The target is cobalamin biosynthesis protein CbiX (possibly one domain of it) from an unclassified Candidatus Omnitrophota.

Target sequence: MKHFLVVSHGSRSPKTKQEMTALVAKLKEKVRSGQVSYAFLEIESPSIPQAVDNSVKEGAAEIVLVLNFLNPGRHVDEDVPRIVQEAQKKYPKVSFRITQPVGQHSKIVDLFLDMM

Starting antibody Fv, numbered sequentially along each chain: VH: QVQLQQSDAELVKPGASVKISCKASGYTFTDYKIHWAKQKPEQGLEWIGYIEPVKGDTKYNEKFKGKATLTADKSSSTAYMQLNSLTSEDSAVYFCKRGRIDHWGQGTTLTVSS VL: DIQMTQSPASLSVSVGETVTITCRASENIKFPLAWYQQKQGKSPQLLVYAADQLEDGVPSRFSGSGSGTQYSLKINSLQSEDFGSYYCQHLKDLPLTFGGGTRLEIK

A model of the two together, with the target as the first chain:
């Protein structure tokens, strides 16, 4: 079974988790196969390791980290991969994949134009 | 603390219906499916099905299709299982659980007696 | 449906002994398999998930192993609190079927 973890930085604002809960709810309505949940890199729960553990408990054989970041950077290039490397050691049988940040997707320009 | 608090034991007559509740606390209710299981002393555990609380989507073990109806109320963080057309074969302990294997409710004993 | 054949159905053993309980799946389930402990009158409690991952708070004398169709739960140096019933459950496909259970009794 494939699980999608939408990853955000996390913040001290409760609005951040509310927005992620809403985004994941919309994604669940549209995904035909697999499960969708969220995780935070810092500050808020669940952390990425916690969300991975929960996905494995739900029977995940493949976990896809969907990076809800606009730009590459230390988090994208170093922090998330390091966390996933540790998760891979814990769960050798699970397949992990990390997407590009959503800001690097080819449709990002269309999104900005729609908001302008 | 994650908790699933189930409604009290029920004693009912054959042919009746019953609705068992499962109130969740200590986590974001909409983040997890709620699963249900049946346990009879001589027959072990059976998976009944789940409800996904965001959309209200359900999946049932074929054995329980038509017998059980799963619902959820997001505003009260409560899942429900209704069992219809009760017979003595429905006498069992029923559990709700968060997700496929995580935290179990305390169980609700259903006794169907003529 | 995937059927889980659990054995033995019961065991009578002494404190300090090592116990192995097995589950065989009717088809390959890869590794999403859970083990539960249930004391009389209580809810099942998770011991092991993903075949070999010990749940937090579970004593290290419990261990799970297996892959494909063959899975085992091992209890080293049995303690008095370990007596009760044990169940496996596969999590590969719906329905999520359980093994028939193993009742572990003090000799």
């Amino acid at each position: 079974m494939k699980h999608f973890l939408v990853v955000s930085h996390g913040s001290r604002s409760p609005k951040t988790k509310q927005e992620m809960t809403a985004l994941v709810a919309k994604l669940k309505e549209k995904v035909r196969s697999g499960q969708v949940s969220y995780a935070f890199l810092e500050i808020e729960s669940p952390s990425i390791p916690q969300a991975v553990d929960n996905s494995v408990k739900e029977g995940a054989a493949e976990i896809v980290l969907v990076l809800n970041f606009l730009n590459p950077g230390r988090h994208v290039d170093e922090d998330v991969p390091r966390i996933v490397q540790e998760a891979q050691k814990k769960y050798p049988k699970v397949s992990f994949r990390i997407t590009q940040p959503v800001g690097q997707h080819s449709k990002i320009v269309d999104l900005f134009l729609d908001m302008m | 603390q994650v908790q699933l608090q189930q409604s009290d034991a029920e004693l009912v007559k054959p042919g009746a219906s019953v609705k068992i509740s499962c109130k969740a606390s200590g986590y974001t209710f909409t983040d997890y499916k709620i699963h249900w299981a049946k346990q009879k002393p001589e027959q072990g555990l059976e998976w009944i099905g789940y409800i996904e609380p965001v959309k209200g989507d359900t999946k049932y073990n074929e054995k329980f299709k038509g017998k059980a109806t799963l619902t959820a109320d997001k505003s009260s963080s409560t899942a429900y299982m209704q069992l219809n057309s009760l017979t003595s074969e429905d006498s069992a302990v029923y559990f709700c659980k968060r997700g496929r294997i995580d935290h179990w409710g305390q169980g609700t004993t259903l006794t169907v007696s003529s | 449906d995937i059927q889980m054949t659990q054995s033995p159905a019961s065991l009578s053993v002494s404190v300090g002994e090592t116990v192995t309980i097995t589950c065989r799946a009717s088809e390959n389930i890869k590794f999403p398999l859970a083990w539960y402990q249930q004391k009389q009158g209580k809810s099942p409690q998770l011991l092991v998930y993903a075949a070999d991952q010990l749940e937090d708070g579970v004593p290290s004398r419990f261990s799970g192993s297996g892959s494909g169709t063959q899975y085992s739960l091992k209890i080293n140096s049995l303690q008095s609190e370990d007596f009760g019933s044990y169940y496996c459950q596969h999590l590969k496909d719906l329905p999520l079927t359980f093994g028939g259970g193993t009742r572990l009794e003090i000799k």

Every structure here, and every gain, loss or lack of change, is a computed estimate and not a measurement.

## Mutant 1: light 31

The mutation is F to H at light position 31, in CDR-L1, where the phenylalanine rests against target A61, K93 and V94. The predicted effect is negative. Histidine keeps only the K93 contact, probably because its smaller, more polar ring is a poorer match for the nonpolar alanine and valine. The starting design remains the baseline.

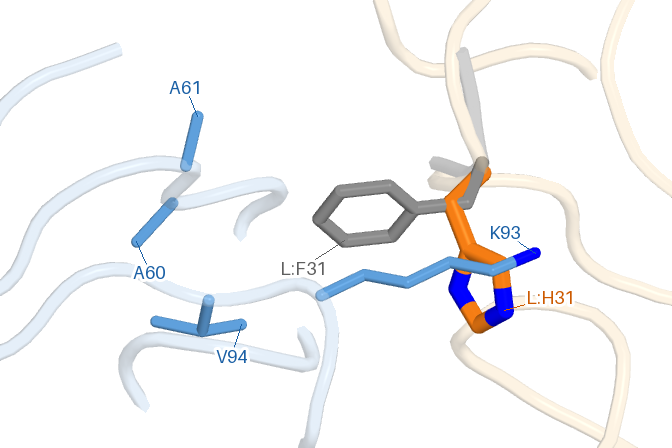
Light F31H beside target A60, A61, K93 and V94, with the old side chain gray, the new one orange and the target blue. Only one of the repeated predictions is pictured each time, with dashes for its possible hydrogen bonds; a bond that most other predictions lack is treated as absent in the text.

## Mutant 2: heavy 99

Heavy G99, in CDR-H3, only grazes target E58 and is changed to N. The predicted effect is neutral, so the baseline stays. Asparagine packs against E58 and heavy R100 reaches target N54, but R100 loses its hydrogen bond to the E58 backbone. These gains and losses may simply cancel.

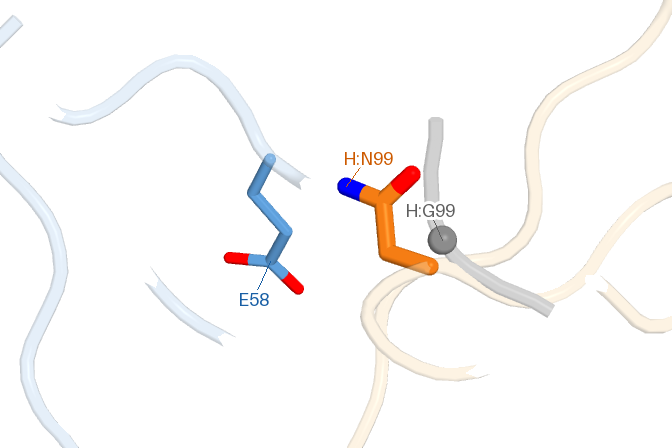
Heavy G99N with target E58.

## Mutant 3: heavy 28

This mutant has T to D at heavy position 28, a CDR-H1 site in faint contact with target K17. It is expected to make little difference and is not kept. Aspartate does form a salt bridge with K17, but an exposed ion pair often earns little, since water already satisfies both charges.

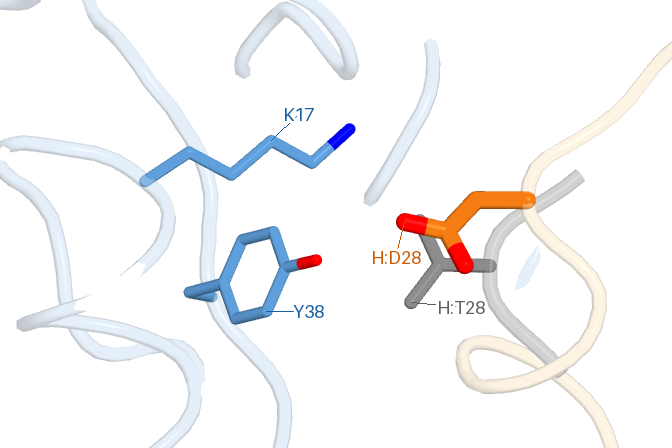
Heavy T28D near target K17 and Y38.

## Mutant 4: light 53

Light Q53, in CDR-L2, hydrogen-bonds to the backbone of target K90 and lies against target Y91. Changing Q to V is expected to help, and this becomes the baseline. Valine gives up the hydrogen bond but keeps the Y91 contact, which a compact nonpolar group may serve better than a flexible amide. Elsewhere, heavy K55 gains a salt bridge with target E29 and heavy Y32 loses its hydrogen bond to target N54, so the cause may not be wholly local.

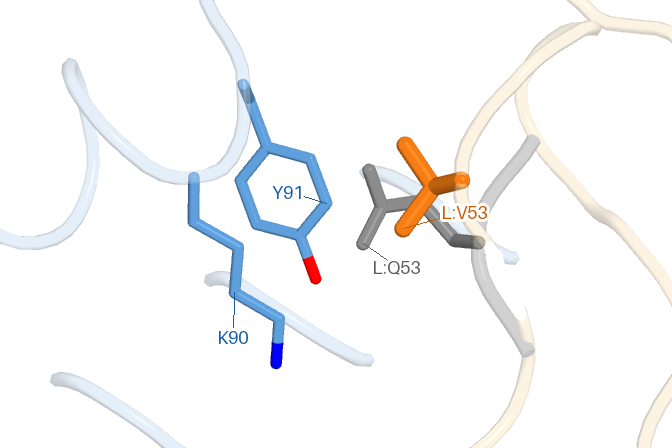
Light Q53V beside target K90 and Y91.

## Mutant 5: light 49 and 50

Two mutations come together, Y to E at light position 49 and A to F at light position 50. Y49, a framework residue, packs against target V56, K57 and Y91 and hydrogen-bonds to Y91, while A50, in CDR-L2, brushes V56. The predicted effect is strongly negative, and both are dropped. No reliable pose emerges, so there are no new contacts to read. Replacing a well-packed ring with a charge could be responsible, as could crowding at position 50.

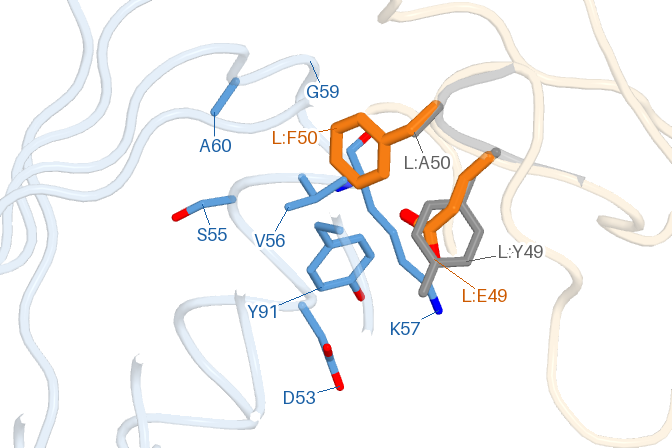
Light Y49E and A50F laid onto the earlier design's pose, with target residues including V56, K57 and Y91.

## Mutant 6: heavy 28 and light 31

Here T to K at heavy position 28 joins F to Y at light position 31. The threonine skims target K17, and the phenylalanine covers target A61, K93 and V94. Together they are expected to hurt badly, and the baseline stands.

The lysine only just reaches target T21 and Y38. Tyrosine retains K93 alone, and light G66 loses its backbone hydrogen bond to K93. Histidine shed the same A61 and V94 contacts, which suggests that this patch dislikes polar rings, although a lysine placed near target K17 may share the blame.

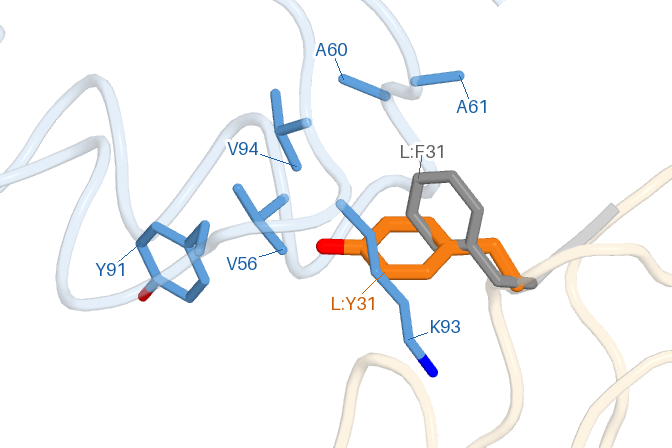
Light F31Y among target residues including A61, K93 and V94.

## Mutant 7: light 30

Light K30, in CDR-L1, has no lasting contact with the target. For K to E at this position the predicted effect is positive, and the mutant becomes the baseline. Glutamate merely brushes target M1 and A61, so the contacts do not explain the gain. One possibility is that it helps to remove a positive charge from a loop that lies against target K93.

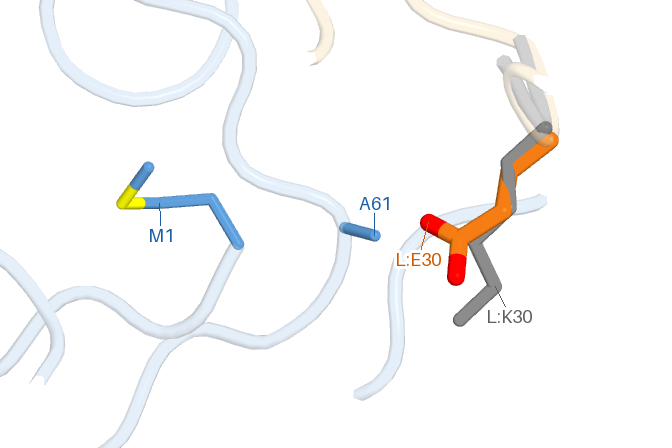
Light K30E near target M1 and A61.

## Mutant 8: heavy 102 and light 49

The mutations are D to G at heavy position 102, in CDR-H3, and Y to F at light position 49. D102 forms a salt bridge with target K57, and Y49 contacts target V56, K57 and Y91. The pair is expected to hurt severely and is discarded.

Glycine makes no steady contact, and phenylalanine keeps V56 and K57 but loses both the packing and the hydrogen bond with Y91. Heavy D31 also loses a salt bridge to target K17, and heavy R100 its side-chain bonds to target E58, with only new packing at target E29 and M1 in return. Either the carboxylate or the hydroxyl could be the costly loss.

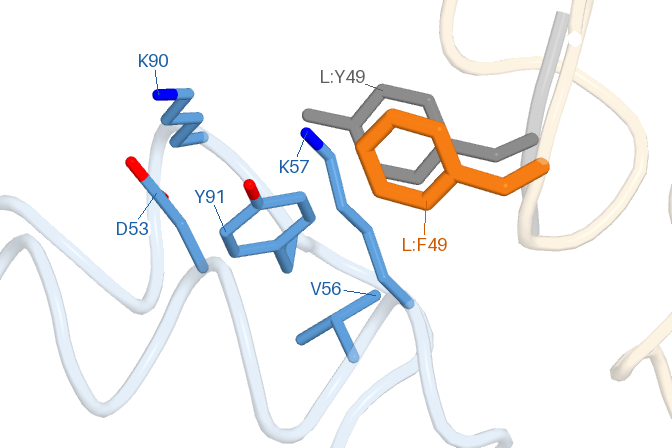
Light Y49F with target residues including V56, K57 and Y91.

## Mutant 9: heavy 31 and 100

This mutant combines D to Y at heavy position 31, in CDR-H1, with R to G at heavy position 100, in CDR-H3. D31 pairs with target K17, while R100 holds target E58 through packing, hydrogen bonds and a salt bridge. The combination is expected to help, and both mutations enter the baseline.

Tyrosine packs against target S37, Y38 and P46 and hydrogen-bonds to the Y38 backbone. Glycine keeps just a backbone hydrogen bond to E58, but heavy H35 and light L91 now reach that residue, and heavy E52 forms a salt bridge with target K28. The ring plausibly adds buried surface while glycine lets the chains settle closer, though this mutant cannot divide the credit.

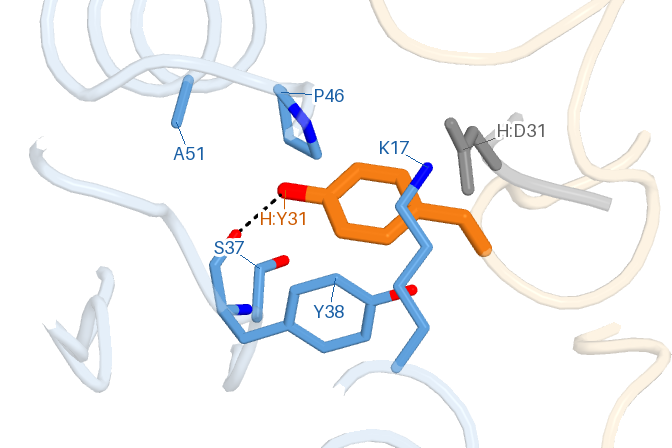
Heavy D31Y with target residues including K17, S37, Y38 and P46.

## Mutant 10: heavy 55

In CDR-H2, heavy K55 touches target A25 and forms a salt bridge with target E29. Changing K to T is expected neither to help nor to hurt, so lysine stays. Threonine loses the bridge but packs against A25 and target K28, and heavy V54 also reaches K28. Packing seems able to replace this ion pair.

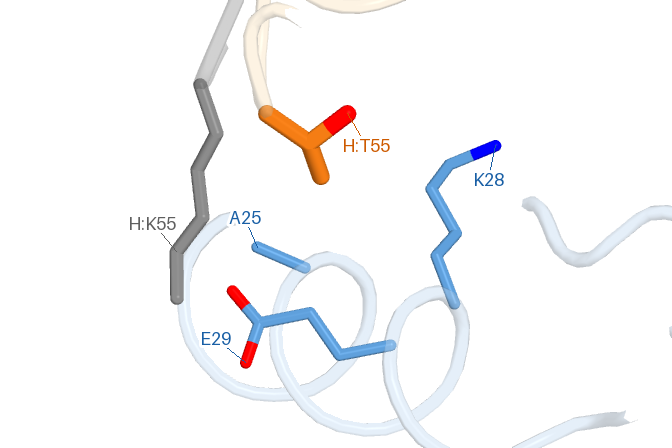
Heavy K55T beside target A25, K28 and E29.

## Mutant 11: heavy 101 and light 30

I to D at heavy position 101, in CDR-H3, comes with E to Q at light position 30. The isoleucine lightly touches target N54 and K57, and the glutamate grazes target A61. The predicted effect is positive, and both are carried into the baseline.

Aspartate makes a salt bridge with K57 and a backbone hydrogen bond to N54, while glutamine still only grazes A61. Heavy Y31 trades target S37, P46 and the Y38 backbone bond for packing on target F40 and a hydrogen bond to target E44, and heavy Y32 takes over P46. The new bonds at 101 are the likelier cause, but neither mutation is tested alone.

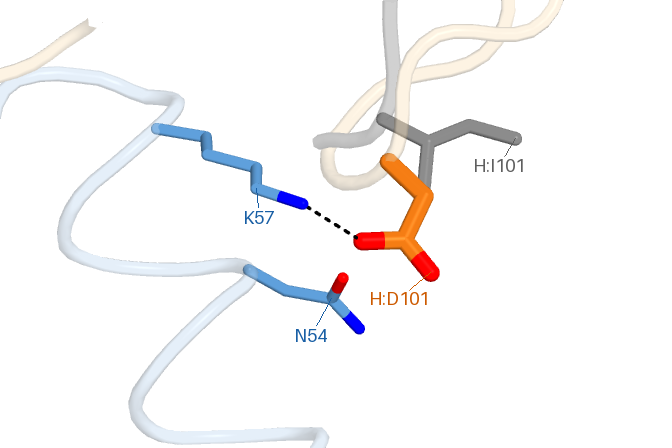
Heavy I101D with target N54 and K57.

## Mutant 12: heavy 100

Heavy G100, now in light contact with target N54, K57 and E58, is changed back to R. A large negative effect is predicted, and glycine stays. Arginine packs against N54 without recovering its E58 salt bridge. Heavy Y31 slips from target F40 and E44 to its earlier contacts, and heavy Y32 leaves target P46. In this baseline, a long side chain at 100 apparently disturbs the seating of CDR-H1.

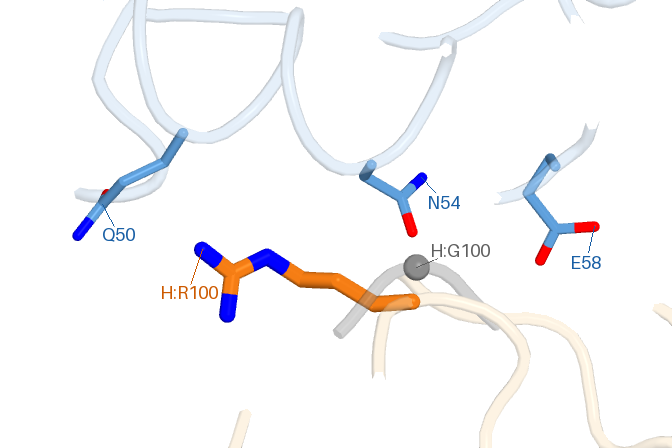
Heavy G100R near target Q50, N54 and E58.

## Mutant 13: light 50

The mutation is A to D at light position 50, whose backbone hydrogen-bonds to target K93. It is expected to hurt greatly and is not kept. The complex has no dependable pose, so contacts offer no explanation. Since the mutant with phenylalanine here also lacked one, the site may have room only for a small side chain.

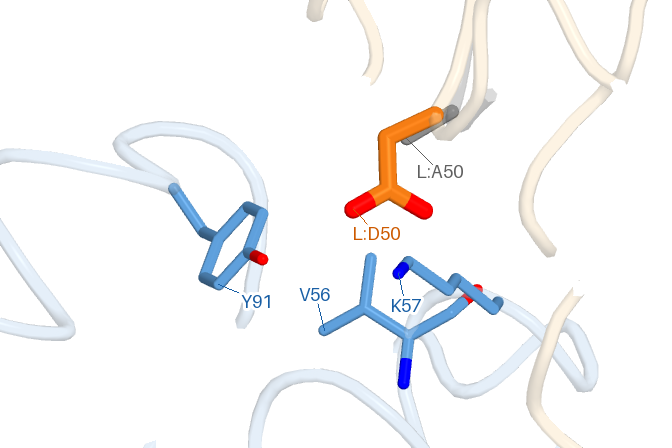
Light A50D laid onto the earlier design's pose, with target V56, K57 and Y91.

## Mutant 14: heavy 31

Heavy Y31 packs against target Y38 and F40 and hydrogen-bonds to target E44. Returning Y to D has a strongly negative predicted effect, so tyrosine remains. Aspartate finds no stable partner and the pose shifts, with heavy Y32, E52 and V54 losing their packing on target P46, K28 and T21, respectively. This single mutation suggests that the ring anchors the heavy chain in this baseline.

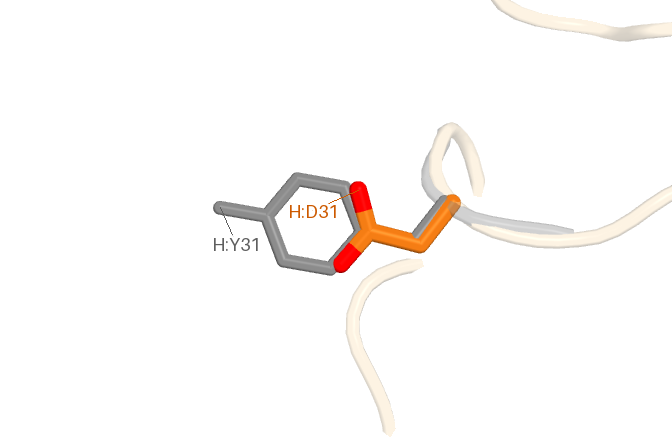
Heavy Y31D, with the old binder laid onto the new pose and no target residue close enough to draw.

## Mutant 15: light 51

Light A51, in CDR-L2, sits at the edge of contact with target K93 and is changed to E. This is expected to hurt substantially, and alanine is retained. Glutamate forms no salt bridge or other steady contact. The pose moves, and heavy Y31 and Y32 lose target F40, E44 and P46. The longer, charged side chain may not fit the loop, even with a lysine nearby.

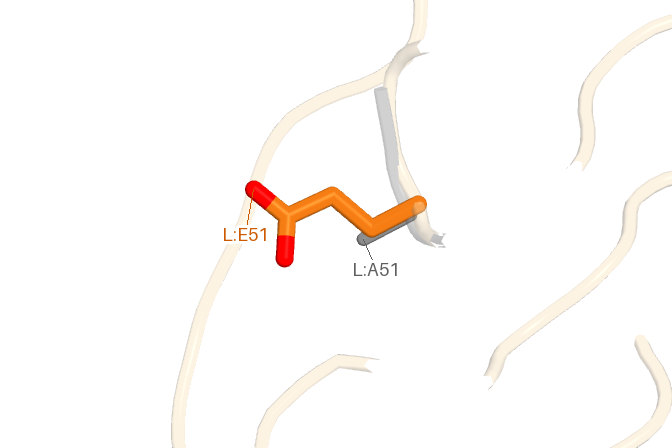
Light A51E, with the old binder laid onto the new pose and no target residue near enough to show.

## Mutant 16: heavy 100 and light 96

G to E at heavy position 100 is paired with L to N at light position 96, in CDR-L3. The glycine skims target N54, K57 and E58, and the leucine has no steady target contact. The predicted effect is large and negative, leaving the baseline unchanged.

Glutamate makes a backbone hydrogen bond to E58 but brings like charges together, and asparagine stays off the target. The pose shifts, and heavy Y31 and Y32 again lose target F40, E44 and P46. As with arginine, bulk at 100 is a plausible cause, perhaps with added repulsion, but the light mutation may contribute.

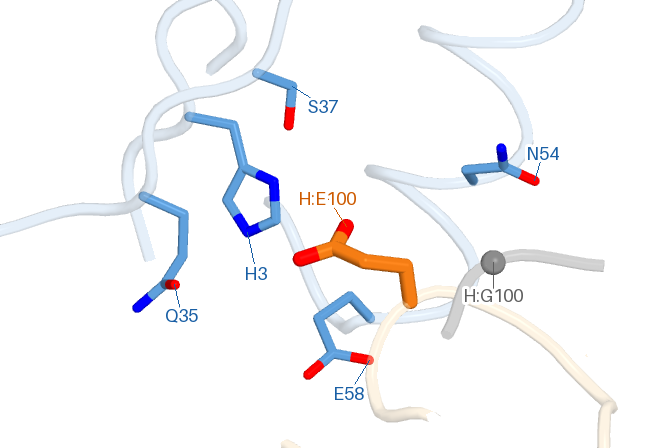
Heavy G100E among target residues including Q35, N54 and E58.

## The resulting design

Mutant 11 is the best design overall, predicted to be far better than the start and modelled with a confident interface. It carries D to Y at 31, R to G at 100 and I to D at 101 in the heavy chain, with K to Q at 30 and Q to V at 53 in the light chain.

Final sequence: VH: QVQLQQSDAELVKPGASVKISCKASGYTFTYYKIHWAKQKPEQGLEWIGYIEPVKGDTKYNEKFKGKATLTADKSSSTAYMQLNSLTSEDSAVYFCKRGGDDHWGQGTTLTVSS VL: DIQMTQSPASLSVSVGETVTITCRASENIQFPLAWYQQKQGKSPQLLVYAADVLEDGVPSRFSGSGSGTQYSLKINSLQSEDFGSYYCQHLKDLPLTFGGGTRLEIK

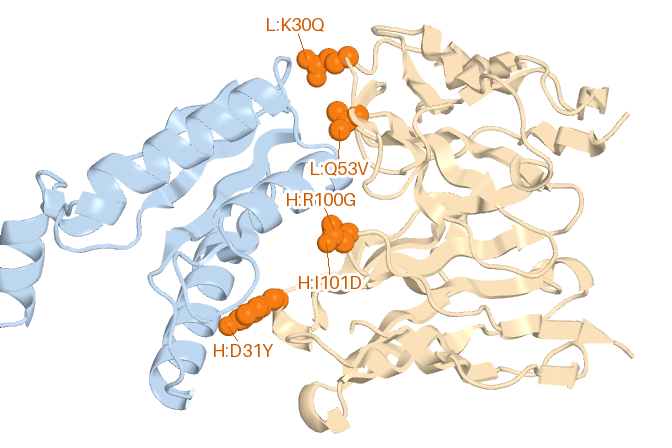
The final complex, with the target pale blue, the binder pale orange and side chains that differ from the start as orange spheres.

## What the predictions favor

The predictions favor aromatic rings at three sites: tyrosine at heavy 31 against target Y38, F40 and E44, phenylalanine at light 31 against target A61, K93 and V94, and tyrosine at light 49 against target V56, K57 and Y91. Light 49 is only ever changed alongside another site, so that evidence is weaker. Target Y91 also suits a compact nonpolar neighbor, valine at light 53.

Target K57 is met by acidic side chains, heavy D101 and light E55. In the final model heavy K33 pairs with target E58, heavy E52 with target K28 and light D52 with target K93, though these binder positions are untested. Salt bridges from heavy 28 and 55 appear optional.

The predictions favor glycine at heavy 100, alanine at light 50 and 51, and glutamate or glutamine over lysine at light 30. They argue against polar rings at light 31, losing the ring at heavy 31, and putting bulk or charge in those small positions, even when an opposite charge on the target lies close by.